User: The target is the short chain dehydrogenase-like proteobacteria domain-containing protein from Erythrobacteraceae, possibly just one domain of it. The binder is a nanobody, numbered sequentially along its chain.

Target sequence: MNNALVEVTGLPAAPIDAAAAFHRDFVDQIRRYAREGDVVVVFDHADHDHRAWRLAAVQELAREAAPHRVNGVEGEDVQQVSETLFYLQSASGVTGQLLELARTSD

Starting nanobody sequence: EVQLVESGGGLVQPGGSLRLSCVGSGRTYLITYMGWYRQAPGQEPEFLARITSNGDTNYADSVKGRFTISRDLAKSTVYLQMDYLKPEDTAVYYCNAGLFRSTDDAWGQGTQVTVSS

Structure prediction before any mutation:
Amino acid sequence: MNNALVEVTGLPAAPIDAAAAFHRDFVDQIRRYAREGDVVVVFDHADHDHRAWRLAAVQELAREAAPHRVNGVEGEDVQQVSETLFYLQSASGVTGQLLELARTSD
Amino acid sequence: EVQLVESGGGLVQPGGSLRLSCVGSGRTYLITYMGWYRQAPGQEPEFLARITSNGDTNYADSVKGRFTISRDLAKSTVYLQMDYLKPEDTAVYYCNAGLFRSTDDAWGQGTQVTVSS
């Protein structure tokens, strides 16, 4: 393993509450991992109302983590996430991004 | 497409120490955890320790307090520090890795540890 993968689940439905829970339950561990290497935060897809707080959080974590990278991915599909992780490994200048993957049908 | 190679096994006296290493190569960005198992001749494989990409560790009760798992993310490497070794620790030690949302783990070839006078 050459990066930390943080899967974010169990957040409340309302964006304000989800943002609060993310900062309470995930941010400190992400900061610890970012001292050791790059971090990818994996979110499930959510309503568009969540994008602003997710992007802001990822950007702030990335700024603090430099020269290590912090990026976010929104998606559930194993193949799409795997392809995105491969891209991020080779894209050394990419940090502070929130990459929304294609939604999969049921 | 993840390959694991163990090293550091050998012959050691009772009470001694060894440090095993396991180096991952290939698609190591998919690794979510790495761990150690051992198998003695005629025995079932035994879980020893696991460390997640998040740094969380788990140990089998049989080795807790004597074995320590650690990692180096930059090198895609995990270590097993084994202290106070006993003849009962004699086995082939295997490294494994869990892959992102996969049911199949990657496995190394194993390294022999022999604890004997």

Every structure and every binding outcome discussed here is computed by a model; none has been measured. The first design makes two substitutions: S53V in CDR2 and F100Y in CDR3. How does it compare with the start?

Advisor: It ranks lower, so the starting sequence remains the baseline. Neither version is placed on the target with any confidence, so there are no reliable contacts at Ser53 or Phe100 to compare, nor at their replacements. The contacts can't explain the drop, and the pair can't be split into a good or bad half.

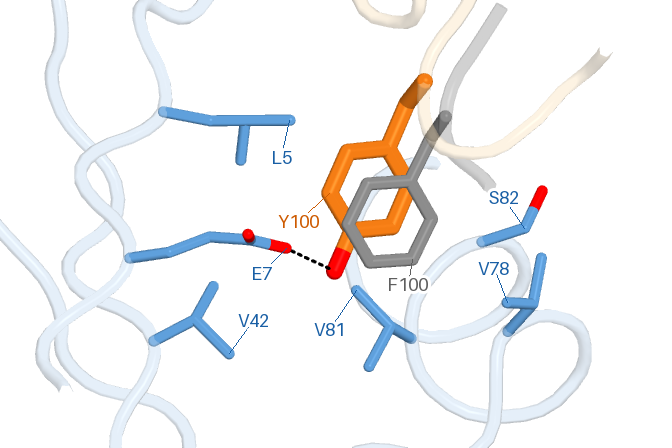
Close-up of F100Y, with the old side chain in gray, the new one in orange and target residues Leu5, Glu7, Val42, Val78, Val81 and Ser82 in blue. Dashes in these pictures mark polar contacts in a single prediction; the discussion ignores those that don't recur across predictions.

User: Next, again from the starting sequence, L30S in CDR1 is combined with R101K in CDR3. What happens?

Advisor: Predicted binding is stronger, and this design becomes the baseline. The model now settles on a defined pose. In it, the binder's Lys101 forms a salt bridge with the target's Glu7, on a strand, and rests against Val78, on a helix. Ser30 makes only light contact with Ser82 and Leu85. A positive lysine plausibly suits a negative glutamate, but arginine is positive too, so charge alone doesn't explain the gain. Nor can it be assigned to one of the two substitutions.

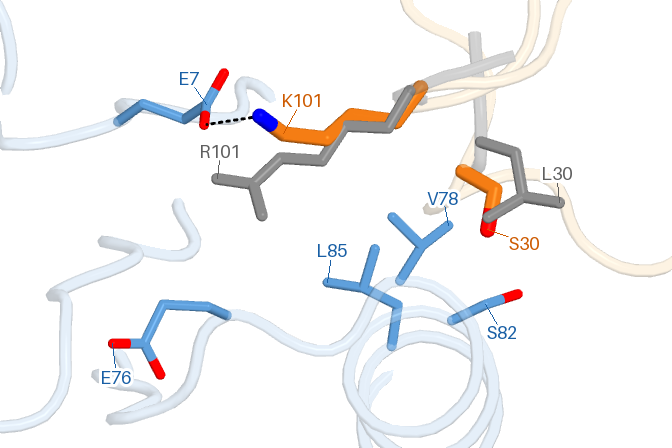
Close-up of R101K and L30S beside target residues Glu7, Glu76, Val78, Ser82 and Leu85.

User: Position 100 in CDR3 is now changed by itself, with F100L. Does leucine do the job of phenylalanine?

Advisor: No, predicted affinity falls sharply, and the baseline keeps Phe100. There, the phenylalanine packs against the target's Leu5, Glu7 and Val81, between a strand and a helix. With leucine, the model no longer finds a pose it trusts. Leucine is also greasy, so the likely loss is the flat aromatic ring rather than hydrophobicity as such.

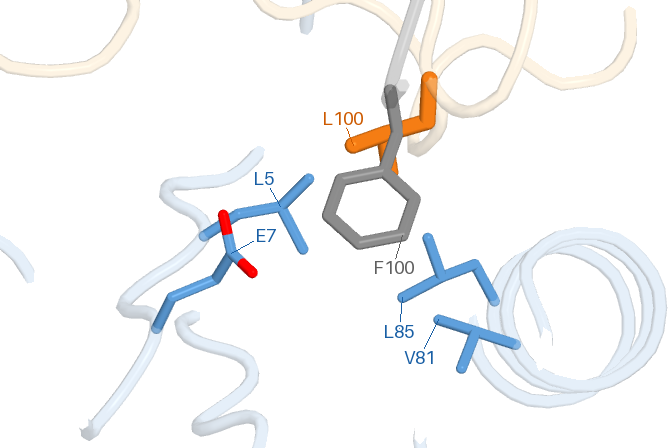
Close-up of F100L, laid onto the earlier design's pose, with target residues Leu5, Glu7, Val81 and Leu85.

User: In CDR1, what does Y29E do?

Advisor: It is predicted to diminish binding by a large margin, so Tyr29 stays. In the baseline, Tyr29 packs against Asn2, Asn3, Asp38, Val40, Leu85, Leu88 and Gln89 of the target. It also hydrogen-bonds to Asp38 and Arg69, while its backbone bonds to Gln89. None of this can be confidently assigned to Glu29. Glutamate has no aromatic ring and brings a negative charge, which probably makes it a poor substitute in this partly greasy pocket.

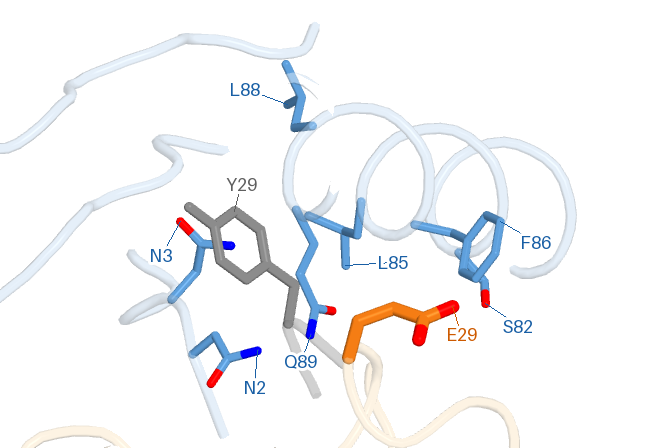
Close-up of Y29E with target residues Asn2, Asn3, Ser82, Leu85, Phe86, Leu88 and Gln89.

User: G26P sits at the start of the same loop. How does that design fare?

Advisor: It ranks far lower, and the baseline is unchanged. Gly26 has no side chain to offer, but its backbone hydrogen-bonds to the target's Gln89. With Pro26, the confident pose disappears. Proline's ring stiffens the backbone, which may prevent this stretch of CDR1 from settling as glycine does.

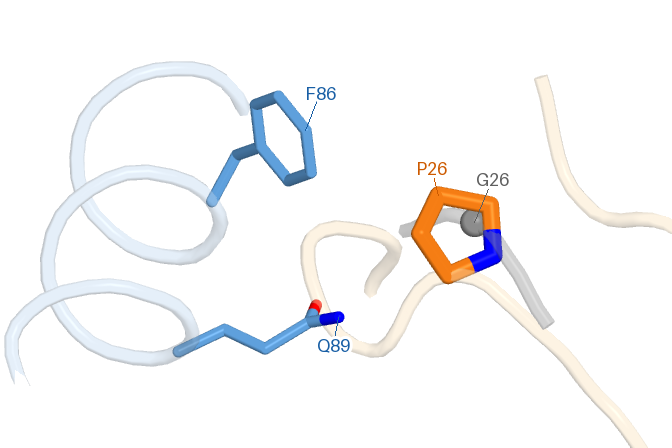
Close-up of G26P, laid onto the earlier design's pose, with target residues Phe86 and Gln89.

User: Then two neighbors in CDR1 change together, Y29T and S30N. What is the prediction?

Advisor: This design is expected to reduce affinity greatly, so both original residues stay. The baseline's Tyr29 has its broad packing, its bonds to Asp38 and Arg69, and its backbone bond to Gln89; Ser30 only grazes Ser82 and Leu85. No dependable contacts remain for either replacement. Threonine keeps a hydroxyl but is much smaller and has no ring, a possible reason for the loss. Still, the two substitutions were made together, and their effects can't be separated.

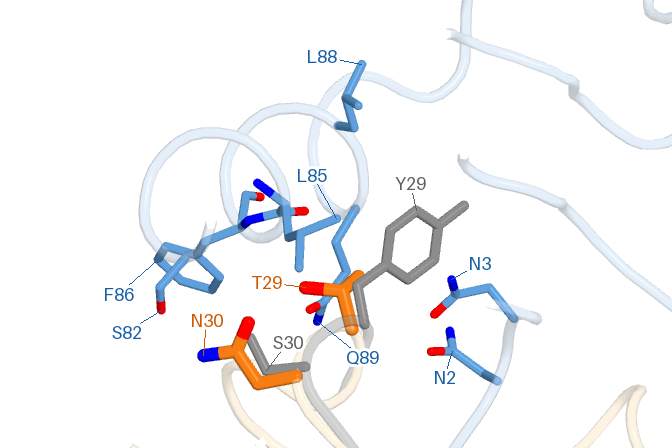
Close-up of Y29T and S30N, laid onto the earlier design's pose, with target residues Asn2, Asn3, Ser82, Leu85, Phe86, Leu88 and Gln89.

User: Moving to CDR2, what does N54V do?

Advisor: Predicted affinity rises by a large step, and the baseline now carries Val54. Both Asn54 and Val54 pack against the target's Tyr33, which lies on a helix. The partner is the same, but nonpolar valine probably suits an aromatic ring better than polar asparagine does. That is a modest chemical change for so large a gain, and the contacts don't account for all of it.

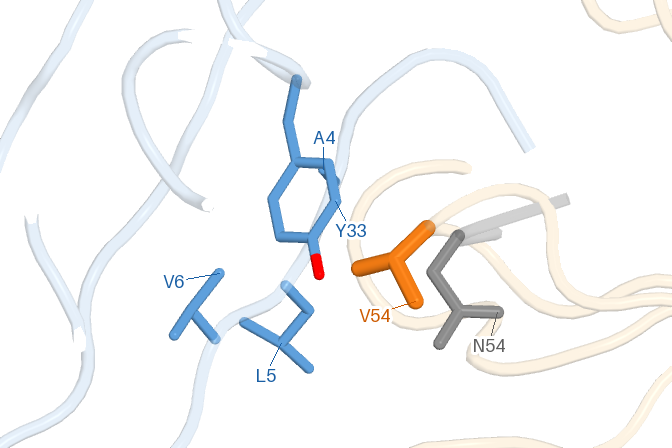
Close-up of N54V with target residues Ala4, Leu5, Val6 and Tyr33.

User: On that new baseline, T32V is tried in CDR1. Better or worse?

Advisor: Worse: predicted binding is weaker, and Thr32 is kept. Thr32 lightly touches the target's Met1 and Leu5, whereas Val32 packs more firmly on Leu5 but no longer reaches Met1. A greasy residue against leucine looks reasonable on paper, so the contacts don't clearly explain the decline.

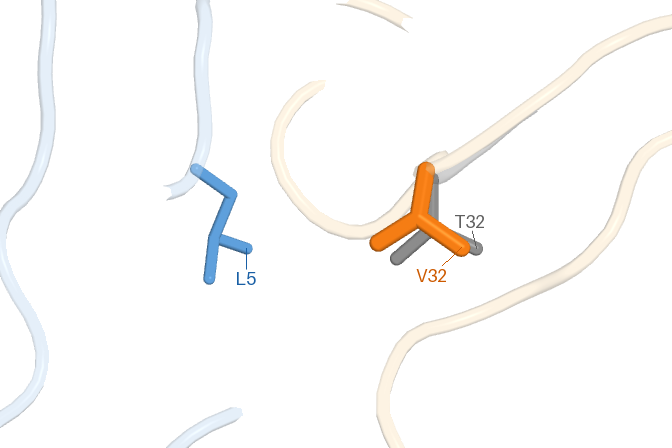
Close-up of T32V with target residue Leu5.

User: And a much larger side chain at the same place, T32F?

Advisor: This one is predicted to diminish binding severely, and the baseline again keeps Thr32. The light contacts with Met1 and Leu5 give way to a model without a trustworthy pose. Phenylalanine is far bulkier than threonine, so there may simply be too little room for it here.

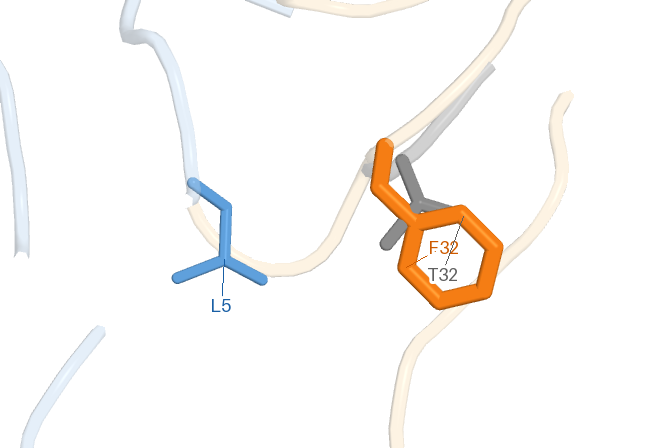
Close-up of T32F, laid onto the earlier design's pose, with target residue Leu5.

User: What about T52P in CDR2?

Advisor: Predicted affinity drops a long way, so Thr52 stays. Its only contact is a slight one with the target's Met1, and the model can't place Pro52 reliably at all. Losing so small a contact hardly seems enough; proline's rigid ring may instead disturb the shape of the loop.

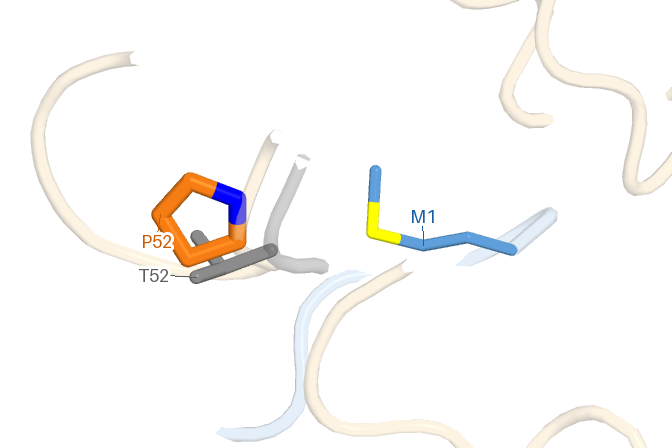
Close-up of T52P with target residue Met1.

User: Back in CDR1, Y29W swaps one aromatic residue for another. Is that tolerated?

Advisor: It isn't: the design ranks far lower, and Tyr29 remains in the baseline. Tyr29 is packed among Asn2, Asn3, Val40, Leu85, Leu88 and Gln89, with hydrogen bonds to Asp38 and Arg69 and a backbone bond to Gln89. Trp29 has no confident placement. Tryptophan is aromatic but larger, and it lacks tyrosine's hydroxyl, so a ring alone is probably not sufficient.

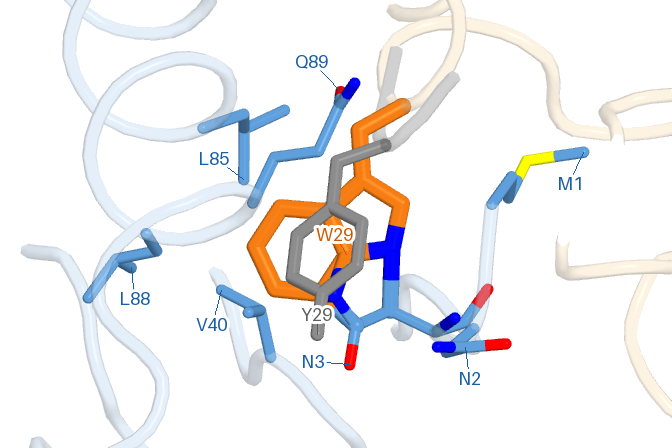
Close-up of Y29W with target residues Met1, Asn2, Asn3, Val40, Leu85, Leu88 and Gln89.

User: Y29N takes the opposite route, to something small and polar. What then?

Advisor: Again, predicted binding is much weaker, and the baseline doesn't change. The same set of tyrosine contacts is at stake, and the model assigns none of them to Asn29 with confidence. Asparagine can hydrogen-bond, but it has no ring to fill the space beside Val40, Leu85 and Leu88, which is likely part of the problem.

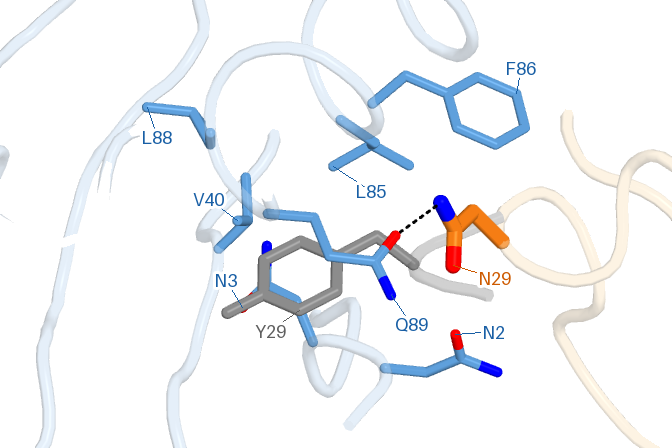
Close-up of Y29N with target residues Asn2, Asn3, Val40, Leu85, Phe86, Leu88 and Gln89.

User: In CDR3, how does F100W compare with the baseline's phenylalanine?

Advisor: Predicted affinity is essentially unchanged, so the baseline keeps Phe100. Both side chains pack on the target's Leu5, Glu7, Val78 and Val81, and Trp100 adds a hydrogen bond to Glu7. Tryptophan preserves the aromatic packing, which may be why the design holds its level, but the extra bond brings no predicted benefit.

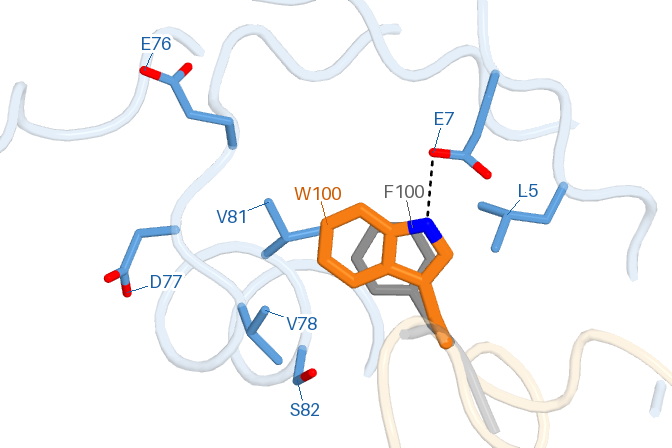
Close-up of F100W with target residues Leu5, Glu7, Glu76, Asp77, Val78, Val81 and Ser82.

User: D105E, also in CDR3, lengthens a side chain and keeps its negative charge. What is the result?

Advisor: This substitution is expected to enhance affinity, and Glu105 joins the baseline. Neither Asp105 nor Glu105 has a lasting contact with the target. The one recorded gain is elsewhere, where the binder's framework residue Leu73 packs on Asn3. How a change at 105 would produce that isn't evident, so the improvement remains unexplained.

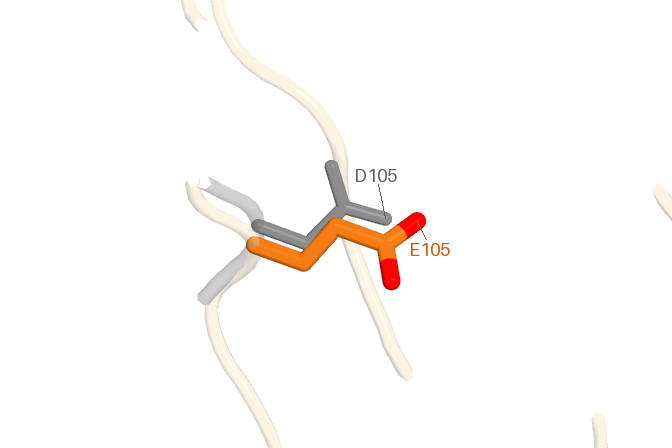
Close-up of D105E, with no target residue near enough to be drawn.

User: F100Y now returns, this time without any change at Ser53. How does it do?

Advisor: It ranks higher, and Tyr100 enters the baseline. Tyr100 retains the packing on Leu5, Glu7, Val78 and Val81 and also reaches Leu85. Tyrosine keeps the aromatic ring and adds a hydroxyl, so the slightly larger side chain may account for the added contact. The earlier pairing with S53V ranked lower, but on a different baseline, so the comparison doesn't prove that S53V was at fault.

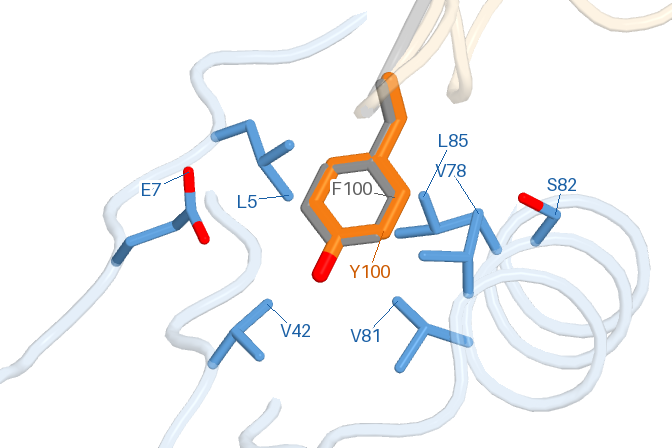
Close-up of F100Y with target residues Leu5, Glu7, Val42, Val78, Val81, Ser82 and Leu85.

User: Next come Y29H in CDR1 and S53W in CDR2, made together. What do the predictions say?

Advisor: Predicted affinity falls heavily, and the baseline stands. Tyr29 has the contacts already described, while Ser53 packs on the target's Met1 and Ala4 and hydrogen-bonds to the backbone of Leu5. Neither His29 nor Trp53 is placed confidently. Tryptophan is much bulkier than serine and histidine smaller than tyrosine, so either could be a poor fit; the pair doesn't show which matters more.

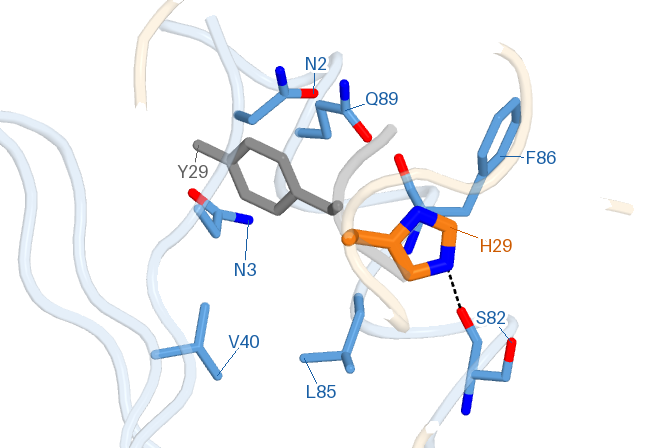
Close-up of Y29H with target residues Asn2, Asn3, Val40, Ser82, Leu85, Phe86 and Gln89.

User: What if the CDR3 aromatic is cut back almost entirely, with Y100A?

Advisor: That is predicted to reduce affinity drastically, so Tyr100 stays. It packs on Leu5, Glu7, Val78, Val81 and Leu85, and once it is replaced by alanine the model has no pose to rely on. Alanine's tiny side chain can't cover that surface, the probable reason for the fall.

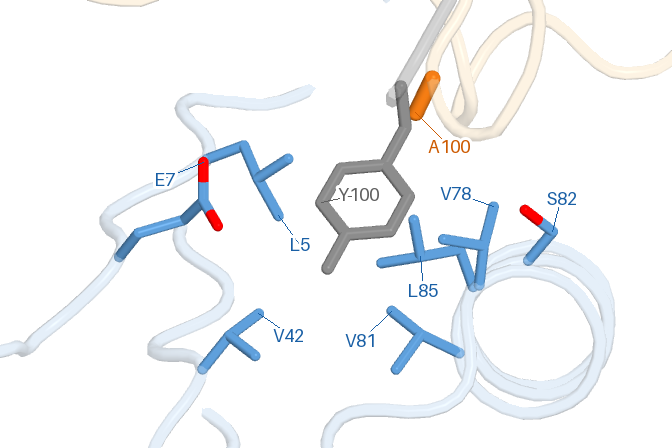
Close-up of Y100A, laid onto the earlier design's pose, with target residues Leu5, Glu7, Val42, Val78, Val81, Ser82 and Leu85.

User: And Y29V together with S53T?

Advisor: The design ranks far lower, and the baseline is retained. Here a pose survives, so the losses are visible. Val29 still packs on Asn3, Leu85 and Gln89, with backbone bonds to Asn2 and Gln89, but the side-chain bonds to Asp38 and Arg69 are gone. Thr53 touches only Met1, without serine's contact with Ala4 or its bond to Leu5. Valine's lack of a ring and hydroxyl plausibly contributes, though the two substitutions can't be judged separately.

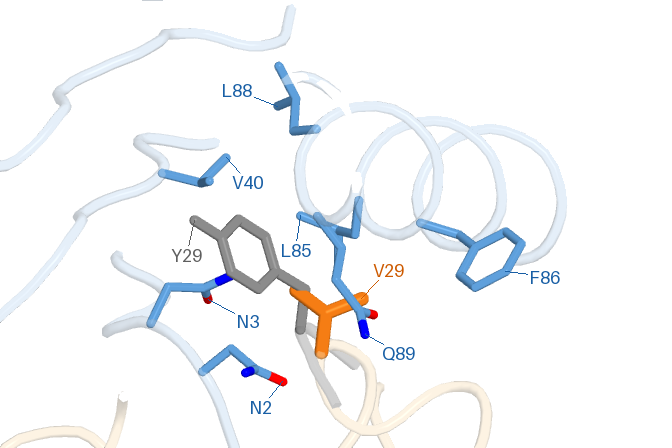
Close-up of Y29V with target residues Asn2, Asn3, Val40, Leu85, Phe86, Leu88 and Gln89.

User: Which design is best overall?

Advisor: The best is the baseline that gained Tyr100, which also carries Ser30, Lys101, Val54 and Glu105. It ranks far above the start, and its modelled interface is confident.

Final nanobody sequence: EVQLVESGGGLVQPGGSLRLSCVGSGRTYSITYMGWYRQAPGQEPEFLARITSVGDTNYADSVKGRFTISRDLAKSTVYLQMDYLKPEDTAVYYCNAGLYKSTDEAWGQGTQVTVSS

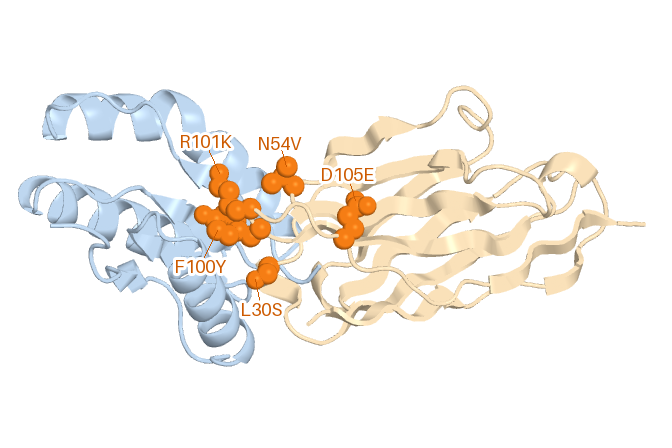
The whole final complex, with the target in pale blue, the binder in pale orange and the side chains that differ from the start as orange spheres.

User: So what does this target want from a binder?

Advisor: The predictions favor an aromatic anchor at each end of the site. At 29, tyrosine outranks every alternative tried, which suggests that ring, size and hydroxyl all count, although histidine, threonine and valine were tested only alongside other changes. At 100, an aromatic is needed: tyrosine ranks best, phenylalanine and tryptophan are close to each other, and leucine and alanine fail.

Between these anchors, a small nonpolar residue at 54 suits the target's Tyr33. Serine at 53 is worth keeping for its bond to Leu5's backbone, with some doubt, since it was never changed alone. Positive side chains match the target's acidic patches: Lys101 pairs with Glu7, Arg27 with Glu83 and Arg71 with Glu36. Of these, only 101 was varied, and only together with 30.

The predictions advise against proline at 26 or 52, and against valine or, especially, bulky phenylalanine at 32. Glutamate at 105 is favored, but without a contact to explain it, so it is a weaker lesson to carry to other designs.